Variants of an antibody Fv against a bacterial zinc-specific metallo-regulatory protein

The starting design was an antibody Fv that sat with its heavy chain across a helix and strand of a bacterial zinc-specific metallo-regulatory protein, and its light chain against a nearby loop. Every structure and effect described here came from a computed prediction of the interface, not a measurement.

Target: MTDDESLDLVKQAIREVGLRATPARIATLQLLRHSSAPLTHAVVAEHLAASGVDKATAFRNLNDMADAGLLRRTELGDHVYRFEEFRPGEDESSSHPHFLCTACGTVSCLDDVKLTAGSQRASQAVGEVTEILLRGRCNDCQQTSP

Starting design: VH: QVQLQESGPGLVKPSETLSLTCTVSGFSVSFYLSHWVRQAPGKGLEWLGVIYPEGMAEYNTPFTSRLTISVDTSKNQFSLKLSSVTAADTAVYYCARSKLRALDHWGQGTLVTVSS VL: EIVLTQSPDFQSVTPKEKVTITCRASQSVNKLLHWYQQKPDQSPKLLIKHISELMSGIPSRFSGSGSGTDFTLTINSLEAEDAATYYCQQSDDYPSTFGQGTKLEIK

Co-folded model of the target and the binder:
Amino acid sequence: MTDDESLDLVKQAIREVGLRATPARIATLQLLRHSSAPLTHAVVAEHLAASGVDKATAFRNLNDMADAGLLRRTELGDHVYRFEEFRPGEDESSSHPHFLCTACGTVSCLDDVKLTAGSQRASQAVGEVTEILLRGRCNDCQQTSP
Amino acid sequence: QVQLQESGPGLVKPSETLSLTCTVSGFSVSFYLSHWVRQAPGKGLEWLGVIYPEGMAEYNTPFTSRLTISVDTSKNQFSLKLSSVTAADTAVYYCARSKLRALDHWGQGTLVTVSS
Amino acid sequence: EIVLTQSPDFQSVTPKEKVTITCRASQSVNKLLHWYQQKPDQSPKLLIKHISELMSGIPSRFSGSGSGTDFTLTINSLEAEDAATYYCQQSDDYPSTFGQGTKLEIK
Repeated sequence: MTDDESLDLVKQAIREVGLRATPARIATLQLLRHSSAPLTHAVVAEHLAASGVDKATAFRNLNDMADAGLLRRTELGDHVYRFEEFRPGEDESSSHPHFLCTACGTVSCLDDVKLTAGSQRASQAVGEVTEILLRGRCNDCQQTSP
Repeated sequence: QVQLQESGPGLVKPSETLSLTCTVSGFSVSFYLSHWVRQAPGKGLEWLGVIYPEGMAEYNTPFTSRLTISVDTSKNQFSLKLSSVTAADTAVYYCARSKLRALDHWGQGTLVTVSS
Repeated sequence: EIVLTQSPDFQSVTPKEKVTITCRASQSVNKLLHWYQQKPDQSPKLLIKHISELMSGIPSRFSGSGSGTDFTLTINSLEAEDAATYYCQQSDDYPSTFGQGTKLEIK
């Protein structure tokens, strides 16, 4: 997919949820799609500053896009809010798995992670699973710290 | 079950500050935008403002100098303070949640009367 | 600021008749226009979001339509319980605004 085709799809996605495709909203969604990982408002604001968007506007756009249903807004038990696009077929009641590095705070999406049949039965006996989170140390942190 | 409940004094003297709290259950104020709307007796609905979970707010233009909206995520609450009130501020005050840009759940409302 | 103008302000209607309420916006609100019902001494209730999306539990006699600046709430075969005031709201731009309301009474 070329950058021009990606841009057209980004504009479409924003308009589909009823929002105007402003330059700041386009830049935000492009960044999230390029990263393939949930991002904090600080990281997004840093990148949007390069596009001439001030920090307060970047912050409002993220929350407004989440309110419109375009972005998932999550907190993974570390008191940090992160934003990412919903996967196809997801809504507020379902989430793909994530890996949180407890050393550096980096979050990665785990698209290939599923519960085994036994684990699924055991968890379903307790209740509805809405989120799967793995915690550990990422490869970079394992190489530099015990 | 999603519920919102306004609380605060029902009578406020002119020139003082009107203060209300919305307590929510069935959802977290950390994940939704929270709004204040008011309705003067016999009049229509007036949007006052919105609070983002991180504590930033947007206000309706006439209220930017007098209105403060805040959120306390640890108590699952958000609040309204309106300074320098007059009789024109007498209204039923509603808190509400937005989802998909619409106000899908509202509190029961609380009447605040501004009178000497 | 986006001004929403409703018509009519008031309408007295016979049960089982079709009712149409209009909402006109001073500029395009895309699809971020919503309809609320408010019965006496109650809080508003969201009926329809995004022009035409009927909320769960709302009777199918309610429908919404429109685009751009002109929007319509329709009640097919009015019931006595539909006596209320109806408001449109836009959430396209801050400040969010409401129409002035349309009061329906049953004859």

Binder residues carry H: or L: for the heavy or light chain, and target residues have no prefix. Numbering is sequential along each chain.

At the centre, H:R101 of CDR-H3 formed salt bridges with D64 and D67 on the target helix. CDR-H2 covered F59, R60 and N63, while CDR-H1 lay against R73, T74, E75 and Y81. The light chain reached E16, G18, R20 and D64.

Trial 1 was L:K31I, in CDR-L1, and against the starting design it lost on predicted affinity. The lysine had hydrogen-bonded to the E16 backbone and rested against G18. The variant could not be placed reliably, but an isoleucine side chain cannot donate that bond, which may explain the loss.

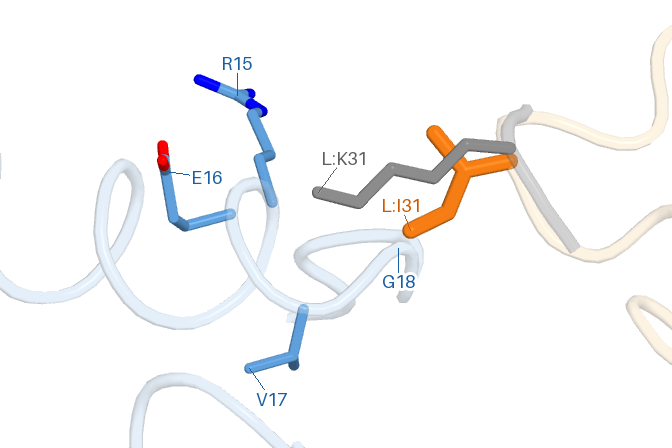
L:K31I is laid onto the earlier pose, with the old side chain gray, the new one orange, and target R15, E16, V17 and G18 blue. Here and below, any dashes link polar atoms that lie close in one sampled model; the description keeps to bonds found in a majority of the models.

Trial 2 was H:R101M, and its predicted binding outlook was negative. Besides its salt bridges, the arginine had lain against D67 and A68 and shared a backbone hydrogen bond with D67. Methionine keeps much of the length but none of the charge, which these acidic residues probably required. Its own pose was uncertain.

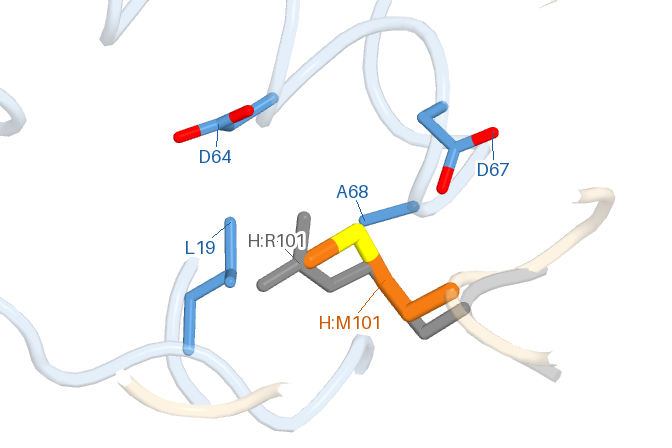
H:R101M is shown with target L19, D64, D67 and A68.

In trial 3, H:L33D was predicted to make binding much weaker. This CDR-H1 leucine had leaned on D67. No dependable pose emerged, but a carboxylate so close to D67 would probably be repelled.

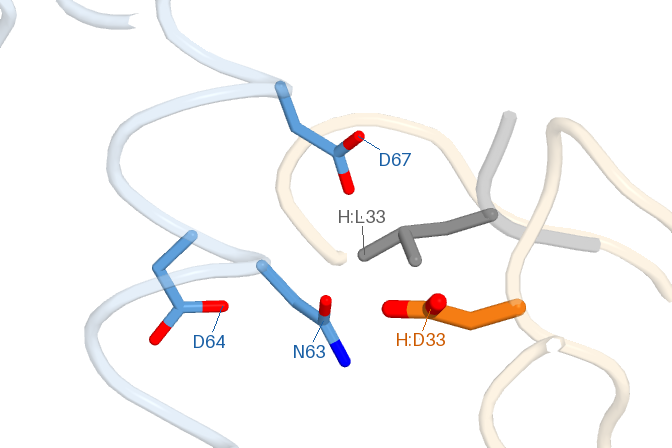
H:L33D is shown with target N63, D64 and D67.

Following H:E58D in trial 4, the modelled complex was more stable, and this variant became the current lead. Both acids lay against R60 and formed a salt bridge with it from CDR-H2. The shorter aspartate may hold that pairing with less flexibility to lose. Elsewhere, H:K99 settled against E92, while H:E54 lost contact with Y81 and L:Y94 lost its hydrogen bond to D64, so the contacts gave no single clear cause.

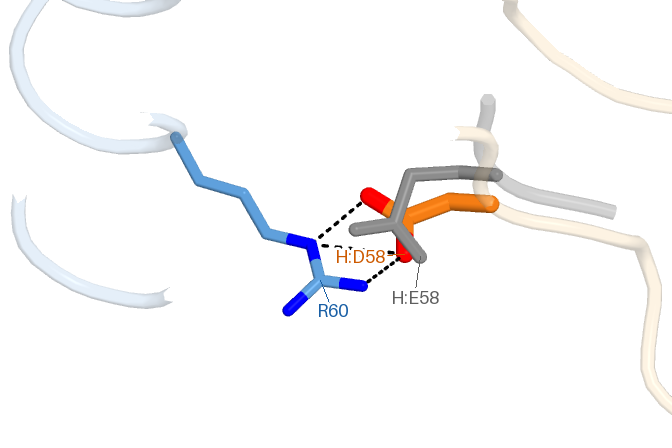
H:E58D is shown with target R60.

Trial 5 repeated H:R101M, now alongside H:D58, and the prediction was far looser binding than the current lead. The arginine had still been paired with D64 and D67, and methionine again left the placement unresolved. The charge seemed to matter in both backgrounds.

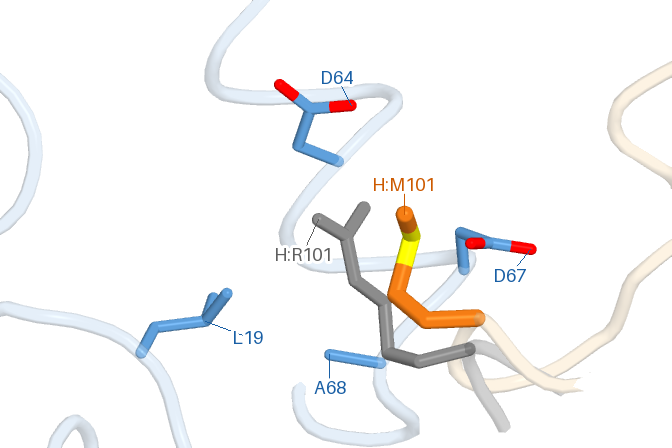
H:R101M is laid onto the earlier pose beside target L19, D64, D67 and A68.

Against the current lead, the H:S30T variant of trial 6 lost heavily on predicted affinity. The CDR-H1 serine had nestled against Y81 and hydrogen-bonded to it. Threonine retains the hydroxyl, so its extra methyl may have crowded the site, though there was no trustworthy pose to confirm this.

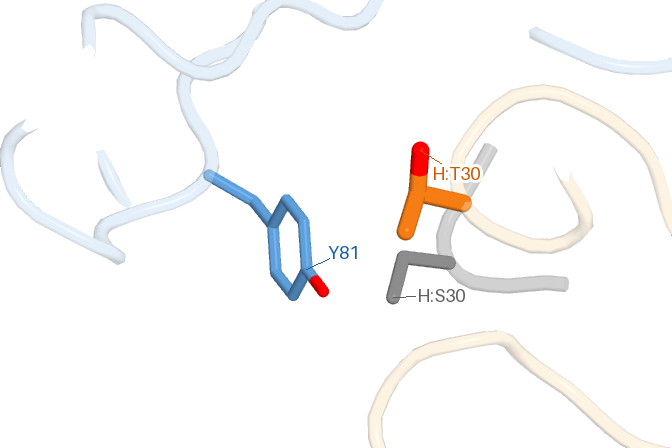
H:S30T is shown with target Y81.

For H:F31S in trial 7, the computed binding outlook was strongly negative. In the current lead, this CDR-H1 phenylalanine lay across R73, T74, E75 and Y81. The variant's position was unclear, and serine presumably covered too little of that surface.

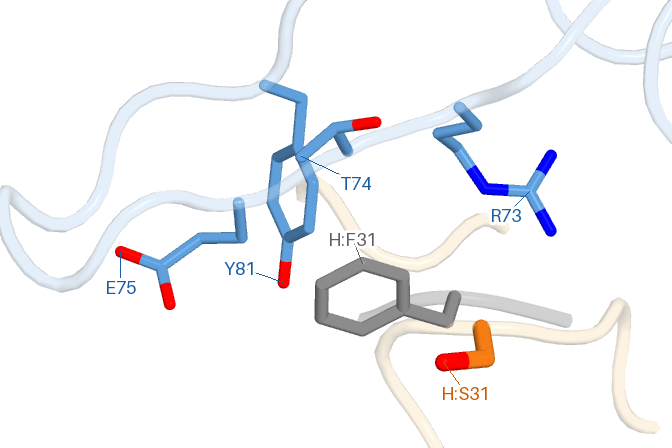
H:F31S is shown with target R73, T74, E75 and Y81.

In trial 8, H:F31W was predicted to weaken binding greatly. It kept an aromatic side chain for the same patch, yet yielded no convincing arrangement. Aromatic character alone was apparently insufficient, and the larger indole may not have fitted.

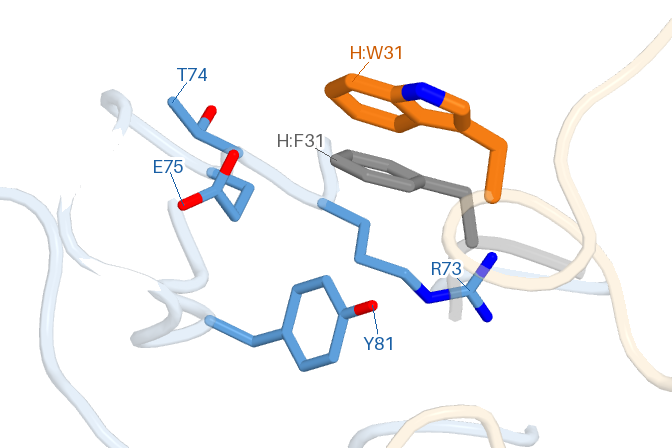
H:F31W is shown with target R73, T74, E75 and Y81.

Following H:F31G in trial 9, the modelled complex was far less stable. Glycine removed the ring entirely and may have loosened the loop, and the pose was again doubtful. Taken together, the changes here suggested a patch suited to phenylalanine's particular size and shape.

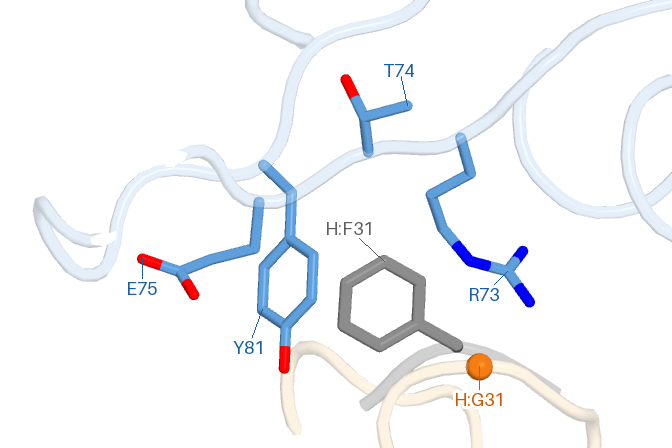
H:F31G is shown with target R73, T74, E75 and Y81.

Trial 10, H:M56E, was about indistinguishable from the current lead in predicted binding. The CDR-H2 methionine had rested on F59 and R60, whereas glutamate formed a salt bridge with R60. The H:A57 backbone also gained a hydrogen bond to R60, while H:K99 lost its packing against E92 and L:N30 its packing against G18. Polar gains seemingly offset the lost packing, and methionine was retained.

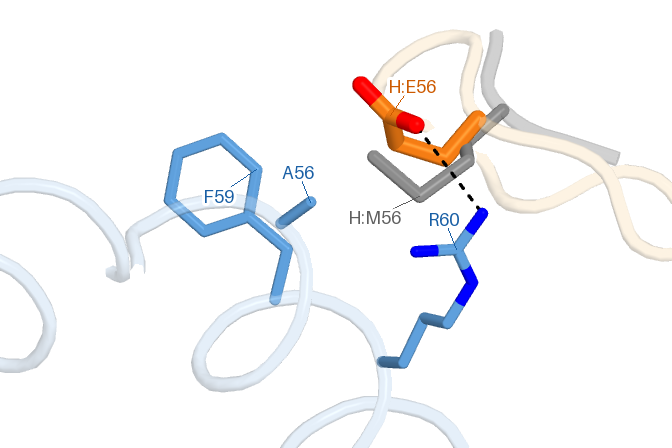
H:M56E is shown with target A56, F59 and R60.

Against the current lead, H:A57Y in trial 11 lost by a wide margin on predicted affinity. The alanine had made no steady target contact and the variant could not be confidently positioned, so contacts did not explain the result. A bulky ring might have disturbed CDR-H2 between H:M56 and H:D58.

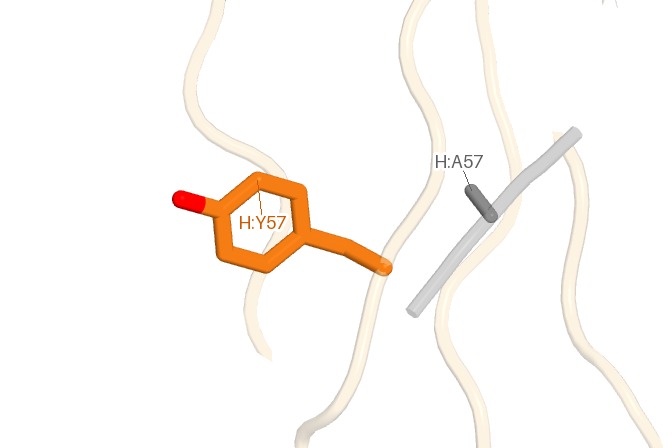
H:A57Y is shown with no target residue close enough to be drawn.

For L:L32F in trial 12, the predicted binding outlook was sharply negative. The CDR-L1 leucine had sat against G18, where the lack of a side chain lets a partner approach the backbone. A rigid ring may have been too large there, although its placement was undetermined.

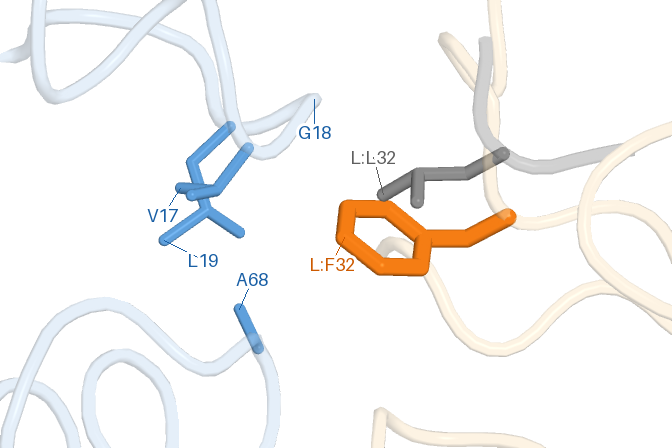
L:L32F is shown with target V17, G18, L19 and A68.

In trial 13, H:Y52H made computed binding much weaker. In the current lead, this CDR-H2 tyrosine lay against N63. The variant gave no reliable pose, but the smaller, more polar histidine plausibly covered the helix less well.

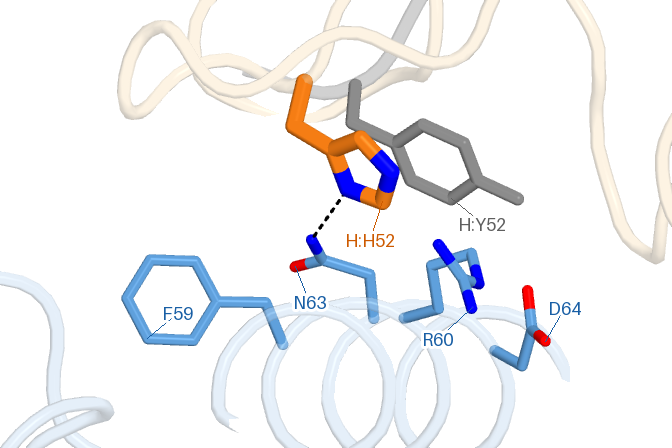
H:Y52H is shown with target F59, R60, N63 and D64.

Following L:S96W in trial 14, the complex was predicted to be more stable, and the change joined H:E58D in the current lead. The CDR-L3 serine had made no consistent target contact, and tryptophan only grazed D67. However, nearby L:Y94 regained its hydrogen bond to D64 and also settled against it. The benefit may therefore have been indirect, with the indole bracing the loop.

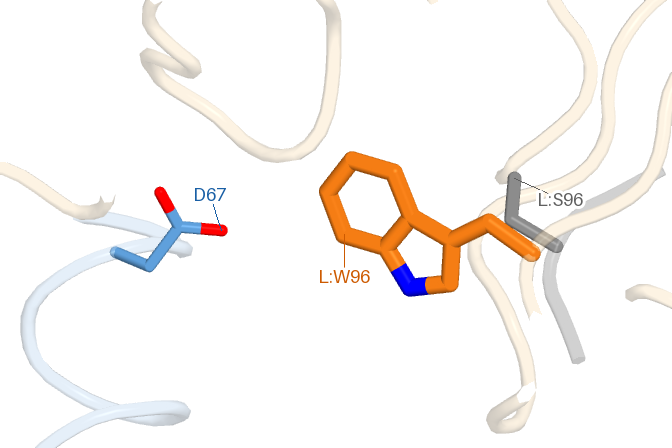
L:S96W is shown with target D67.

Trial 15, H:L33N, was predicted to bind more tightly than the current lead and was carried forward. Asparagine kept leucine's contact with D67 and added hydrogen bonds to R73 and the N63 backbone. Aspartate, nearly the same shape, had fared badly here, albeit in an earlier background. The site thus seemed to welcome a neutral amide but not a negative charge.

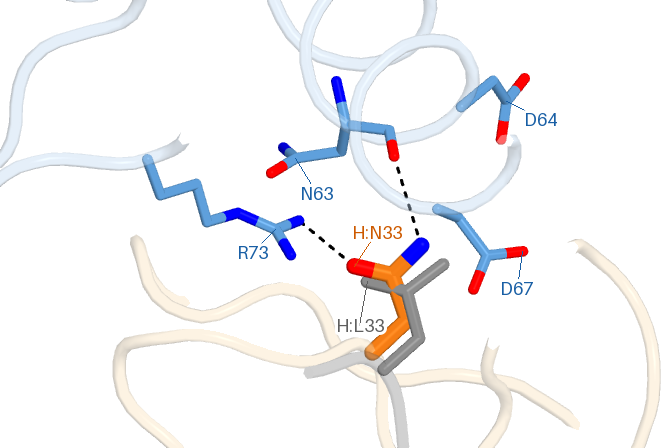
H:L33N is shown with target N63, D64, D67 and R73.

Against the current lead, H:S98K in trial 16 lost substantially on predicted affinity. The CDR-H3 serine had hydrogen-bonded to D67. Lysine offered a complementary charge but was perhaps too long for that space, and where the variant sat remained uncertain.

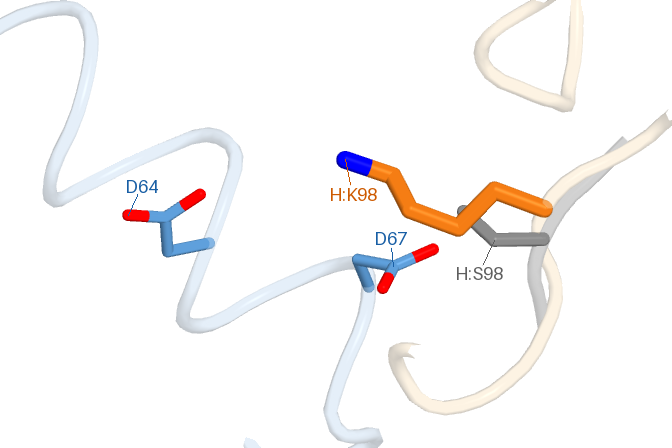
H:S98K is shown with target D64 and D67.

The best design overall combined H:E58D, L:S96W and H:L33N. Its predicted binding was far better than that of the starting design, and its interface was modelled with confidence.

Final design: VH: QVQLQESGPGLVKPSETLSLTCTVSGFSVSFYNSHWVRQAPGKGLEWLGVIYPEGMADYNTPFTSRLTISVDTSKNQFSLKLSSVTAADTAVYYCARSKLRALDHWGQGTLVTVSS VL: EIVLTQSPDFQSVTPKEKVTITCRASQSVNKLLHWYQQKPDQSPKLLIKHISELMSGIPSRFSGSGSGTDFTLTINSLEAEDAATYYCQQSDDYPWTFGQGTKLEIK

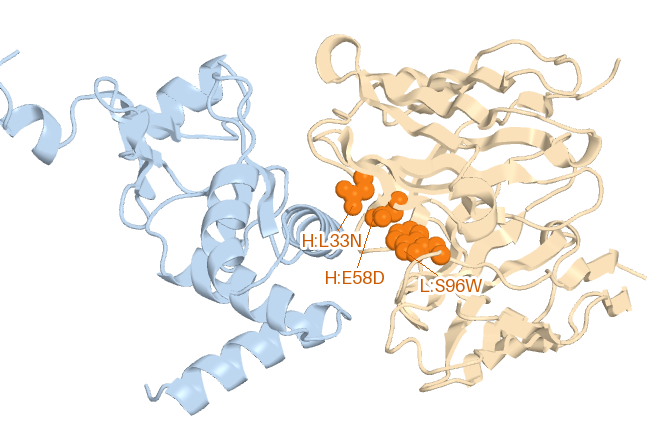
The final complex is shown with the target pale blue, the binder pale orange, and the side chains that differ from the start as orange spheres.

The predictions favor a binder built around the target's D64 and D67, with arginine at H:101 supplying charge, and serine at H:98 and tyrosine at L:94 supplying hydrogen bonds. Tryptophan at L:96 appears to support that tyrosine, while neutral asparagine at H:33 links N63 and R73. Opposite R60, they prefer aspartate to glutamate at H:58 and accept either methionine or glutamate at H:56. Around this core they favor phenylalanine at H:31 and serine at H:30 near Y81, tyrosine at H:52 against N63, and lysine at L:31 and leucine at L:32 near G18. They argue against removing the charge at H:101, placing an acid at H:33, resizing the rings at H:31 or H:52, and adding bulk at H:30, H:57, H:98 or L:32.